An antibody Fv against the Fe2+ transport protein FeoA

The binder covers a surface of FeoA, from Bacillaceae, made of valine-rich strands and neighbouring loops, with several exposed backbone groups and a scattering of charged side chains. All structures and binding outcomes described here come from computation, not measurement.

Target sequence: MRYDDKVKELVPVEVNDGFADSTDWVESGVEIDAVVAPVSAEVQLRSYGFVSNKIVKVITKAGINDKNRYKINGETYVVRQVKNHKHGRIFMLLEAL

Starting design: VH: QVQLQQSGAELVRPGTSVKVSCKASGYTFTDYPIEWIKQRPGQGLEWIGVIDPFNGETNYNEKFRVKATLTADKSSSTAYMQLSSLTSDDSAVYFCARSPLTYWGQGTLVTVSA VL: DIVMTQAAPSVPVTPGESVSISCRSSKSLVDSSGNNLLFWFLQRPGQSPQVLIYRASSRFSGVPDRFSGSGSGTAFTLRISRVEAEDVGVYYCMQRFDLPFTFGSGTRLEIK

Folding the sequences together gives this model.
């Protein structure tokens, strides 16, 4: 399996807007090598109980911090699920914002 | 409160190595990468690279790929930068900072003198 | 590598007045979401740099509103209104659009 896709890590930055809880997300400079693939409607329905065109599957050997966000081809994603798999592979579902 | 405490100044000879430490406190160490910055008088600031302590992943400025090695120790919440084969060009202040450079260590002066 | 240019090595200012500091990039810093990945830092004498502005115009927590950033693409400006003695130091722009991240050469703010 060739991990040819690049997934960029985003970290939070505190916003100076006079209100608590506002957060922006900025590239850390960390990139991971991955396989990024769509998830079939059948798999989404089985796994989530509904279907969305905002879900991608990411397979990597790099560790993923589910408190961070990830950018793929300019789109920002939130981590929905992380599973460790055999041979050190990590499977995760990301949802586009 | 977020704090990055760096190791003290180093006076070293050419051809040797030095290892600078950066101990983090006030936040969960593995939640943020640590970036390293070089400052020489007259050349301003240079980005050396980044390490993500969560997974050990690094990215280097190609200019520093052979010179610098970034590591992190989760158990002590400490990031390290080792500089090898030191020359006078390596004399500088070196900073660690939490990504995206929002909190900085106090800097470590490295002086390479024959 | 993206070259960041701060054409003025120093800018004199009278306390209480406003000043602008310019920064140019050799490449557009606008990402596909429309964000300008440009940061501003201040390094006061004898201190570590501190972040002022991220994404060209957003102030980091705790930064006074007399600091404001503007610009897009390849040309950016940091404006400091009602300059105070504490504002003395070197101001750096930095791009976080492409690796390696790169800084401008700095602009020293000097009180007349």
């Amino acid at each position: 399996m060739r991990y040819d896709d690049k997934v960029k890590e985003l970290v939070p930055v505190e916003v100076n807007d006079g209100f608590a809880d506002s957060t922006d997300w900025v590239e850390s400079g960390v990139e991971i090598d991955a396989v990024v693939a769509p998830v079939s409607a059948e798999v989404q329905l089985r796994s989530y109980g509904f279907v969305s065109n905002k879900i991608v599957k990411v397979i990597t050997k790099a560790g993923i911090n589910d408190k961070n966000r990830y950018k793929i081809n300019g789109e920002t994603y939130v981590v929905r699920q992380v599973k460790n798999h055999k041979h050190g592979r990590i499977f995760m579902l990301l949802e586009a914002l | 409160q977020v704090q990055l405490q760096q190791s003290g100044a180093e006076l070293v000879r050419p051809g040797t190595s030095v290892k600078v430490s950066c101990k983090a406190s006030g936040y969960t160490f593995t939640d943020y990468p640590i970036e390293w910055i070089k400052q020489r008088p007259g050349q301003g600031l240079e980005w050396i690279g980044v390490i993500d302590p969560f997974n050990g992943e690094t990215n280097y400025n190609e200019k520093f790929r052979v010179k610098a090695t970034l590591t992190a120790d989760k158990s002590s919440s400490t990031a390290y930068m080792q500089l090898s084969s030191l020359t006078s060009d390596d004399s500088a202040v070196y900073f660690c900072a939490r990504s995206p450079l929002t909190y900085w260590g106090q800097g470590t002066l490295v002086t390479v003198s024959a | 590598d993206i070259v960041m240019t701060q054409a003025a090595p120093s800018v004199p200012v009278t306390p209480g007045e406003s000043v602008s500091i310019s920064c140019r990039s050799s490449k557009s810093l606008v990402d596909s979401s429309g964000n300008n990945l440009l940061f501003w830092f201040l390094q006061r004498p004898g201190q570590s740099p501190q972040v002022l502005i991220y994404r060209a115009s957003s102030r980091f927590s705790g930064v006074p509103d007399r600091f404001s950033g503007s610009g897009s693409g390849t040309a950016f400006t940091l404006r400091i209104s009602r300059v105070e003695a504490e504002d003395v130091g070197v101001y750096y722009c930095m791009q976080r659009f492409d690796l390696p991240f790169t800084f401008g050469s700095g602009t020293r703010l000097e009180i007349k």

Binder residues are labelled VH or VL and numbered sequentially along each chain, not by an antibody scheme. Each candidate is built from the best design so far and compared with it.

The first candidate changes VH Phe54 to Arg, VH Asn55 to Val, VH Ser99 to Thr and VL Ser32 to His. Predicted affinity falls sharply. VH Arg54 gains a hydrogen bond to target Asn65 and a salt bridge to Asp66, but gives up the ring's packing against target Gly63 and Ile64. The other three edits remove hydrogen bonds to the target backbone at Gly63, Ser28 and Gly74, respectively, and VH Asp31 loses its bond to target Asn65. The new polar contacts apparently cannot repay these losses.

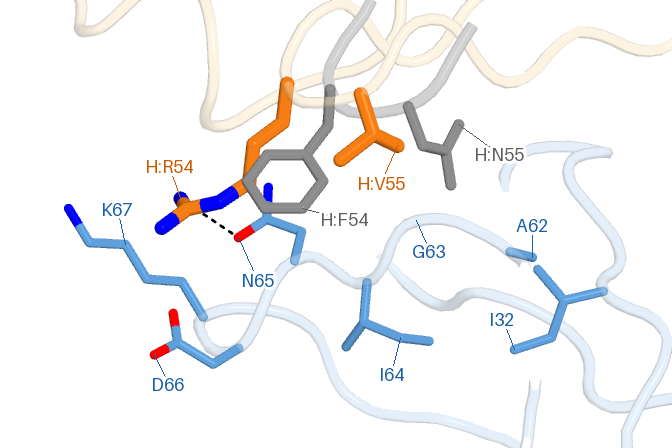
VH Phe54 to Arg and VH Asn55 to Val beside target Gly63 to Asp66, with old side chains gray, new ones orange and target residues blue. Here and below, any dashes link polar atoms that lie close in one sampled model; a bond that most other predictions lack is treated as absent in the text.

The next candidate combines VH Asp31 to His, VL Arg55 to Phe, VL Arg59 to His and VL Phe101 to Thr. The set is predicted to be strongly deleterious. No reliable binding arrangement emerges, so only the old contacts can guide us. VH Asp31 pairs with target Lys67 and bonds to Asn65, while VL Arg55 bonds to the backbone of target Trp25. Losing these could matter, as could removing the VL Phe101 ring from target Ser28 and Gly29.

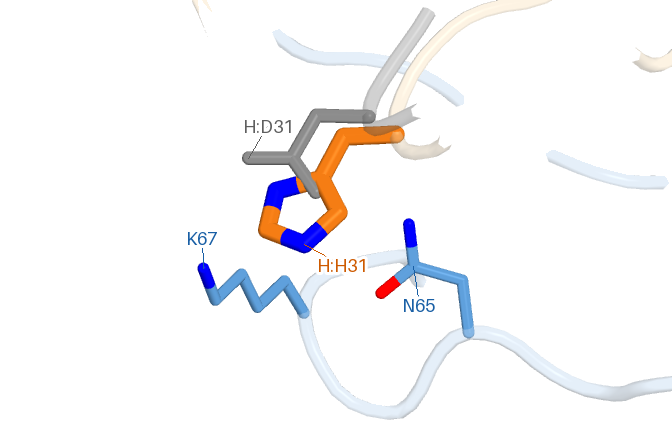
VH Asp31 to His, overlaid on the earlier pose, near target Asn65 and Lys67.

VL Leu99 to Glu, made alone, is far inferior by the score. The leucine in CDR-L3 rests against target Glu31, and the variant cannot be placed with confidence. A plausible reason is that a nonpolar contact gives way to two neighbouring negative charges.

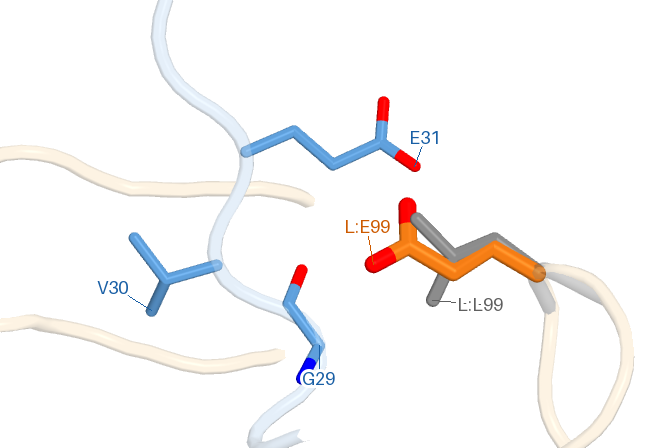
VL Leu99 to Glu, overlaid on the earlier pose, near target Gly29, Val30 and Glu31.

With VH Pro33 to Gly, VL Ser33 to Asp, VL Arg55 to Leu and VL Phe60 to Leu, predicted affinity drops steeply. The model finds no dependable complex. In the unedited design, VH Pro33 lies against target Ser28 and Val30, and VL Phe60 against target Val13. Smaller side chains may loosen both patches, and leucine cannot mimic the hydrogen bonding of the VL Arg55 side chain.

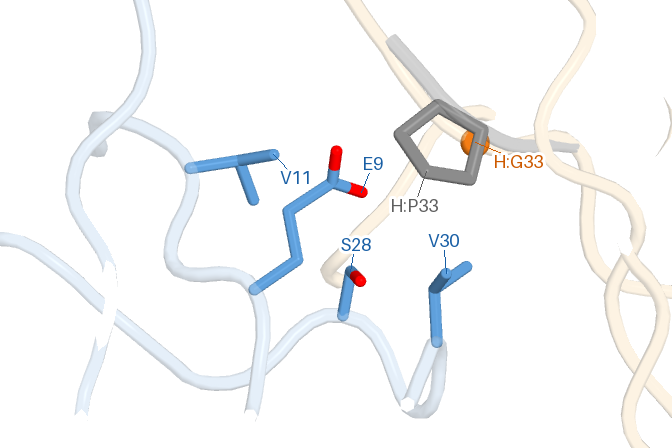
VH Pro33 to Gly, overlaid on the earlier pose, near target Val11, Ser28 and Val30.

VH Tyr32 to Phe is predicted to be neutral and is not kept. Either ring in CDR-H1 sits against target Val11 and Pro12, which suggests that this nonpolar patch has little use for the hydroxyl.

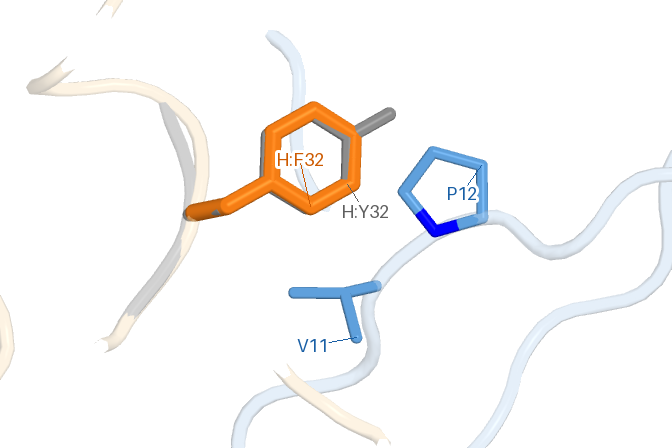
VH Tyr32 to Phe beside target Val11 and Pro12.

VH Tyr32 to Phe returns alongside VH Leu101 to Ser, VL Ser33 to Gln and VL Leu37 to Gln. Predicted affinity rises, and all four edits enter the best design so far. VL Ser33 only grazes target Gly74, whereas the longer glutamine reaches a hydrogen bond with target Thr76. VH position 101 has no stable target contact either way, and VL position 37 stays marginal. The new bond is an attractive explanation, but only the VH Phe32 edit has been tested alone.

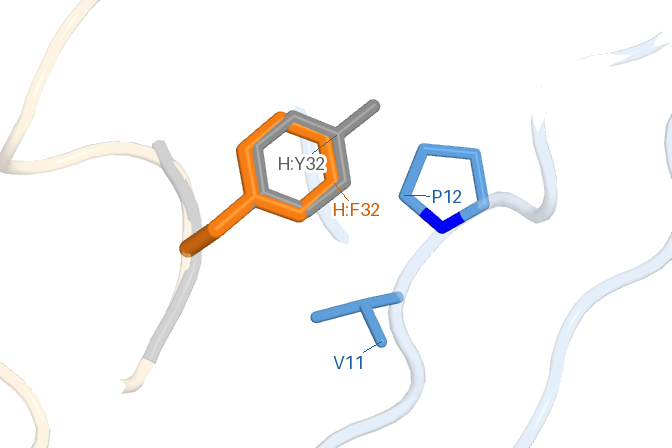
VH Tyr32 to Phe in this combination, beside target Val11 and Pro12.

Changing VL Arg96 to His is predicted to be deleterious. The arginine in CDR-L3 bonds to the backbone of target Glu27. With histidine, the binder adopts a different pose, and the residue bonds to the backbone of target Arg46 instead. The long arginine probably helps hold the original arrangement.

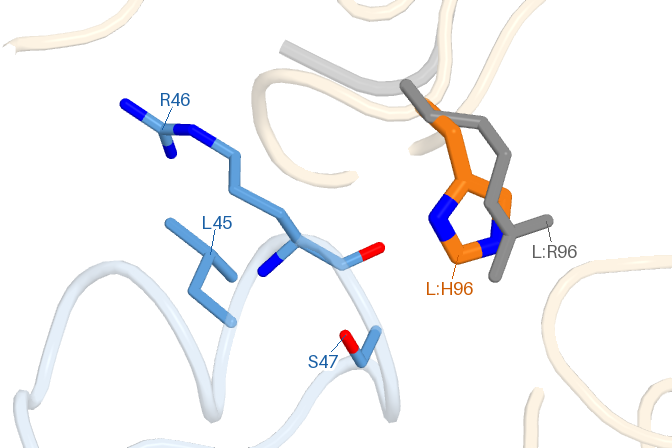
VL Arg96 to His, with the old binder overlaid on the new pose, near target Leu45, Arg46 and Ser47.

VL Ser58 to Lys leaves predicted affinity about level, so serine stays. Both residues merely brush target Asp24 from CDR-L2. An opposite charge nearby seems to offer little when no salt bridge forms.

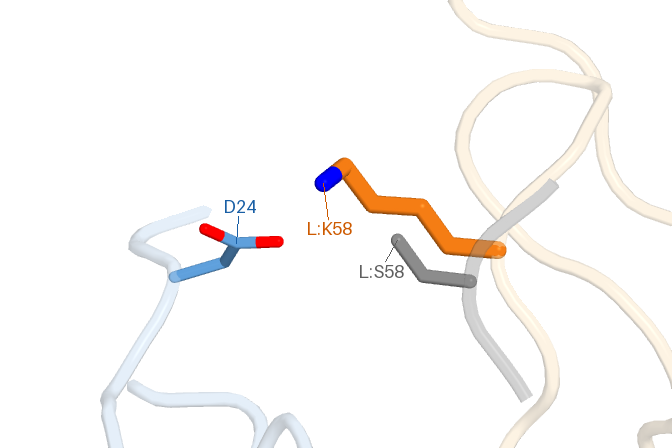
VL Ser58 to Lys beside target Asp24.

Another candidate carries VH Ser99 to Ala, VH Pro100 to Glu, VL Ser58 to Asp and VL Leu99 to Phe. By the score it is greatly inferior. Its placement is uncertain, but the edits suggest several costs. Alanine lacks the hydroxyl with which VH Ser99 can bond to the backbone of target Ser28. Glutamate puts a charge where VH Pro100 meets target Val11 and Val26, and VL Asp58 could repel target Asp24.

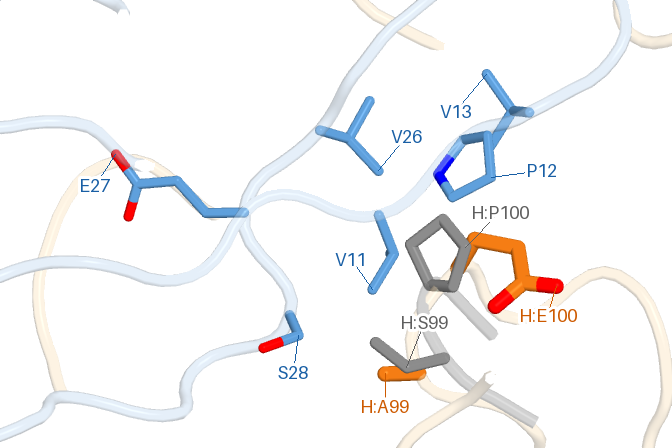
VH Pro100 to Glu and VH Ser99 to Ala near target Val11, Val26 and Ser28.

VL Phe101 to Tyr is predicted to be beneficial and joins the best design so far. Phenylalanine in CDR-L3 packs against target Ser28 and Gly29. Tyrosine keeps the Gly29 packing and adds a hydrogen bond to that residue's backbone, although VL Phe39 loses contact with target Val26. Glycine leaves its backbone accessible, so the added hydroxyl likely pays off by finding a partner there.

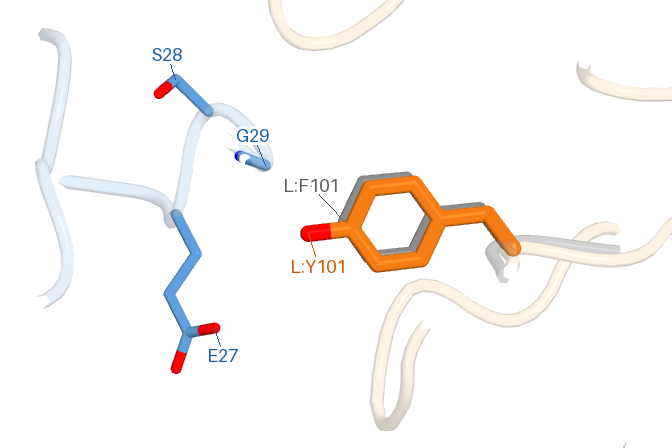
VL Phe101 to Tyr beside target Glu27, Ser28 and Gly29.

Combining VH Thr30 to Tyr, VH Asp31 to Thr, VH Val50 to Ser and VL Ser58 to His lowers predicted affinity greatly. No trustworthy pose results. Threonine cannot preserve the salt bridge from VH Asp31 to target Lys67, and serine offers less nonpolar surface than VH Val50 presents to target Gly29 and Val30. The other two positions start with only faint contacts, though their added bulk could also matter.

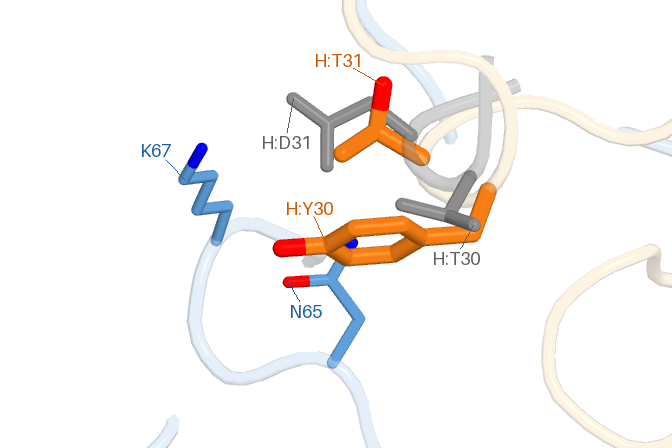
VH Asp31 to Thr and VH Thr30 to Tyr, overlaid on the earlier pose, near target Asn65 and Lys67.

In VL, Arg59 to Thr, Ser61 to Asn, Leu99 to Lys and Tyr101 to His are then made together. The predicted effect is severely deleterious. The complex is too uncertain to read, but the shorter histidine may miss the bond from VL Tyr101 to target Gly29. Lysine might have complemented target Glu31, yet it does not rescue this set. VL Arg59 meets target Asn16 backbone to backbone, so that contact says little about its replacement.

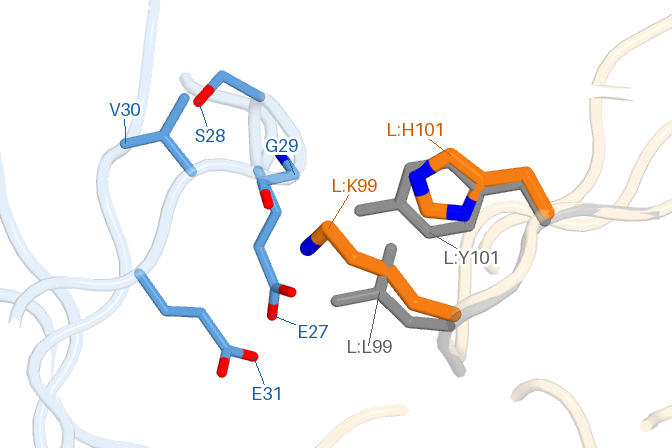
VL Leu99 to Lys and VL Tyr101 to His, overlaid on the earlier pose, near target Gly29 and Glu31.

A candidate with VH Asp31 to Gly, VH Asn55 to Val, VH Asn59 to Tyr and VL Tyr101 to Arg is much inferior by the score. It yields no convincing pose. Every replaced residue makes a hydrogen bond: VH Asp31 to target Asn65, VH Asn55 to the backbone of target Gly63, and the other two to the backbone of target Gly29. Their separate contributions cannot be read from this result.

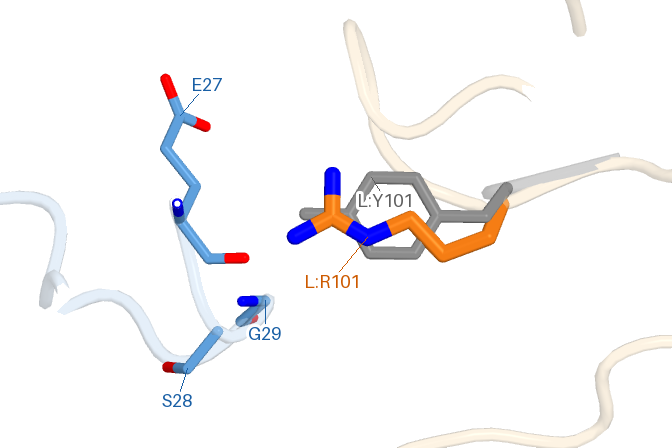
VL Tyr101 to Arg, overlaid on the earlier pose, near target Glu27, Ser28 and Gly29.

For VH Asn59 to Tyr on its own, predicted affinity falls a long way. Again the binder has no well-defined position. The compact amide in CDR-H2 bonds to the backbone of target Gly29, and a bulky ring probably cannot match that geometry. This edit could by itself account for the preceding result.

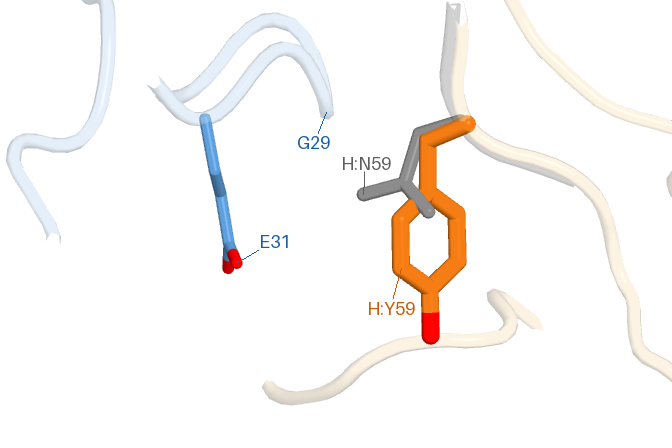
VH Asn59 to Tyr, overlaid on the earlier pose, near target Gly29 and Glu31.

VH Phe54 to Trp, VH Glu57 to Arg, VH Ser99 to Tyr and VL Leu99 to Ile are together predicted to be highly deleterious. No credible complex is available to explain why. Larger rings may crowd VH position 99 against target Ser28 and VH position 54 against target Gly63 to Asn65, while arginine may disturb the contact of VH Glu57 with target Ala62.

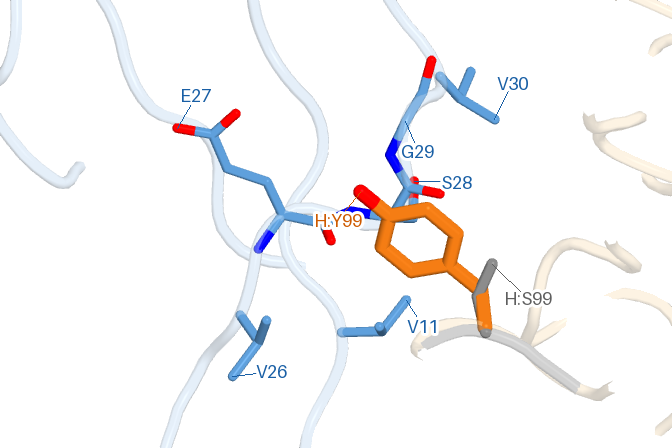
VH Ser99 to Tyr, overlaid on the earlier pose, near target Val11 and Val26 to Val30.

The best design overall carries VH Tyr32 to Phe, VH Leu101 to Ser, VL Ser33 to Gln, VL Leu37 to Gln and VL Phe101 to Tyr. It has a confidently modelled interface and higher predicted affinity than the start.

Final design: VH: QVQLQQSGAELVRPGTSVKVSCKASGYTFTDFPIEWIKQRPGQGLEWIGVIDPFNGETNYNEKFRVKATLTADKSSSTAYMQLSSLTSDDSAVYFCARSPSTYWGQGTLVTVSA VL: DIVMTQAAPSVPVTPGESVSISCRSSKSLVDSQGNNQLFWFLQRPGQSPQVLIYRASSRFSGVPDRFSGSGSGTAFTLRISRVEAEDVGVYYCMQRFDLPYTFGSGTRLEIK

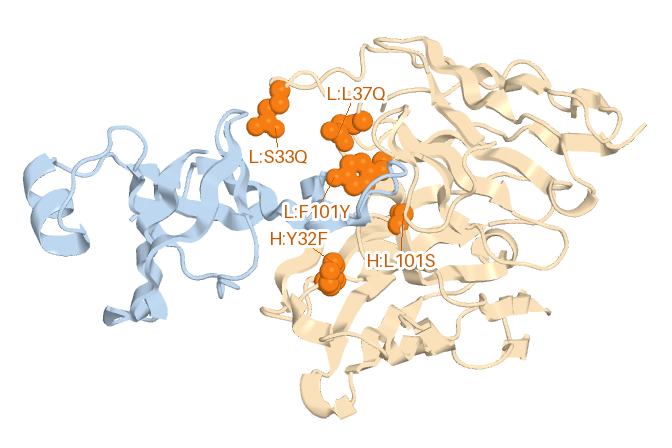
The whole final complex, with the target pale blue, the binder pale orange and side chains that differ from the start as orange spheres.

The predictions favor a binder that hydrogen-bonds to the target backbone from Glu27 to Gly29. Single edits support a long donor at VL Arg96, a compact amide at VH Asn59 and a hydroxyl-bearing ring at VL Tyr101. They also favor leucine over glutamate at VL 99, and accept either Phe or Tyr at VH 32 against target Val11 and Pro12.

Evidence from combined edits is less certain. It favors keeping small polar residues at VH Ser99 and VH Asn55, an acid at VH Asp31 facing target Lys67, and donors at VL Arg55 and VL Gln33. Nonpolar packing from VH Pro33, Val50, Phe54 and Pro100 and from VL Phe60 also appears worth preserving. The predictions argue against placing an acid beside target Glu31, crowding the loop around target Gly29, or trading established backbone hydrogen bonds for new contacts elsewhere.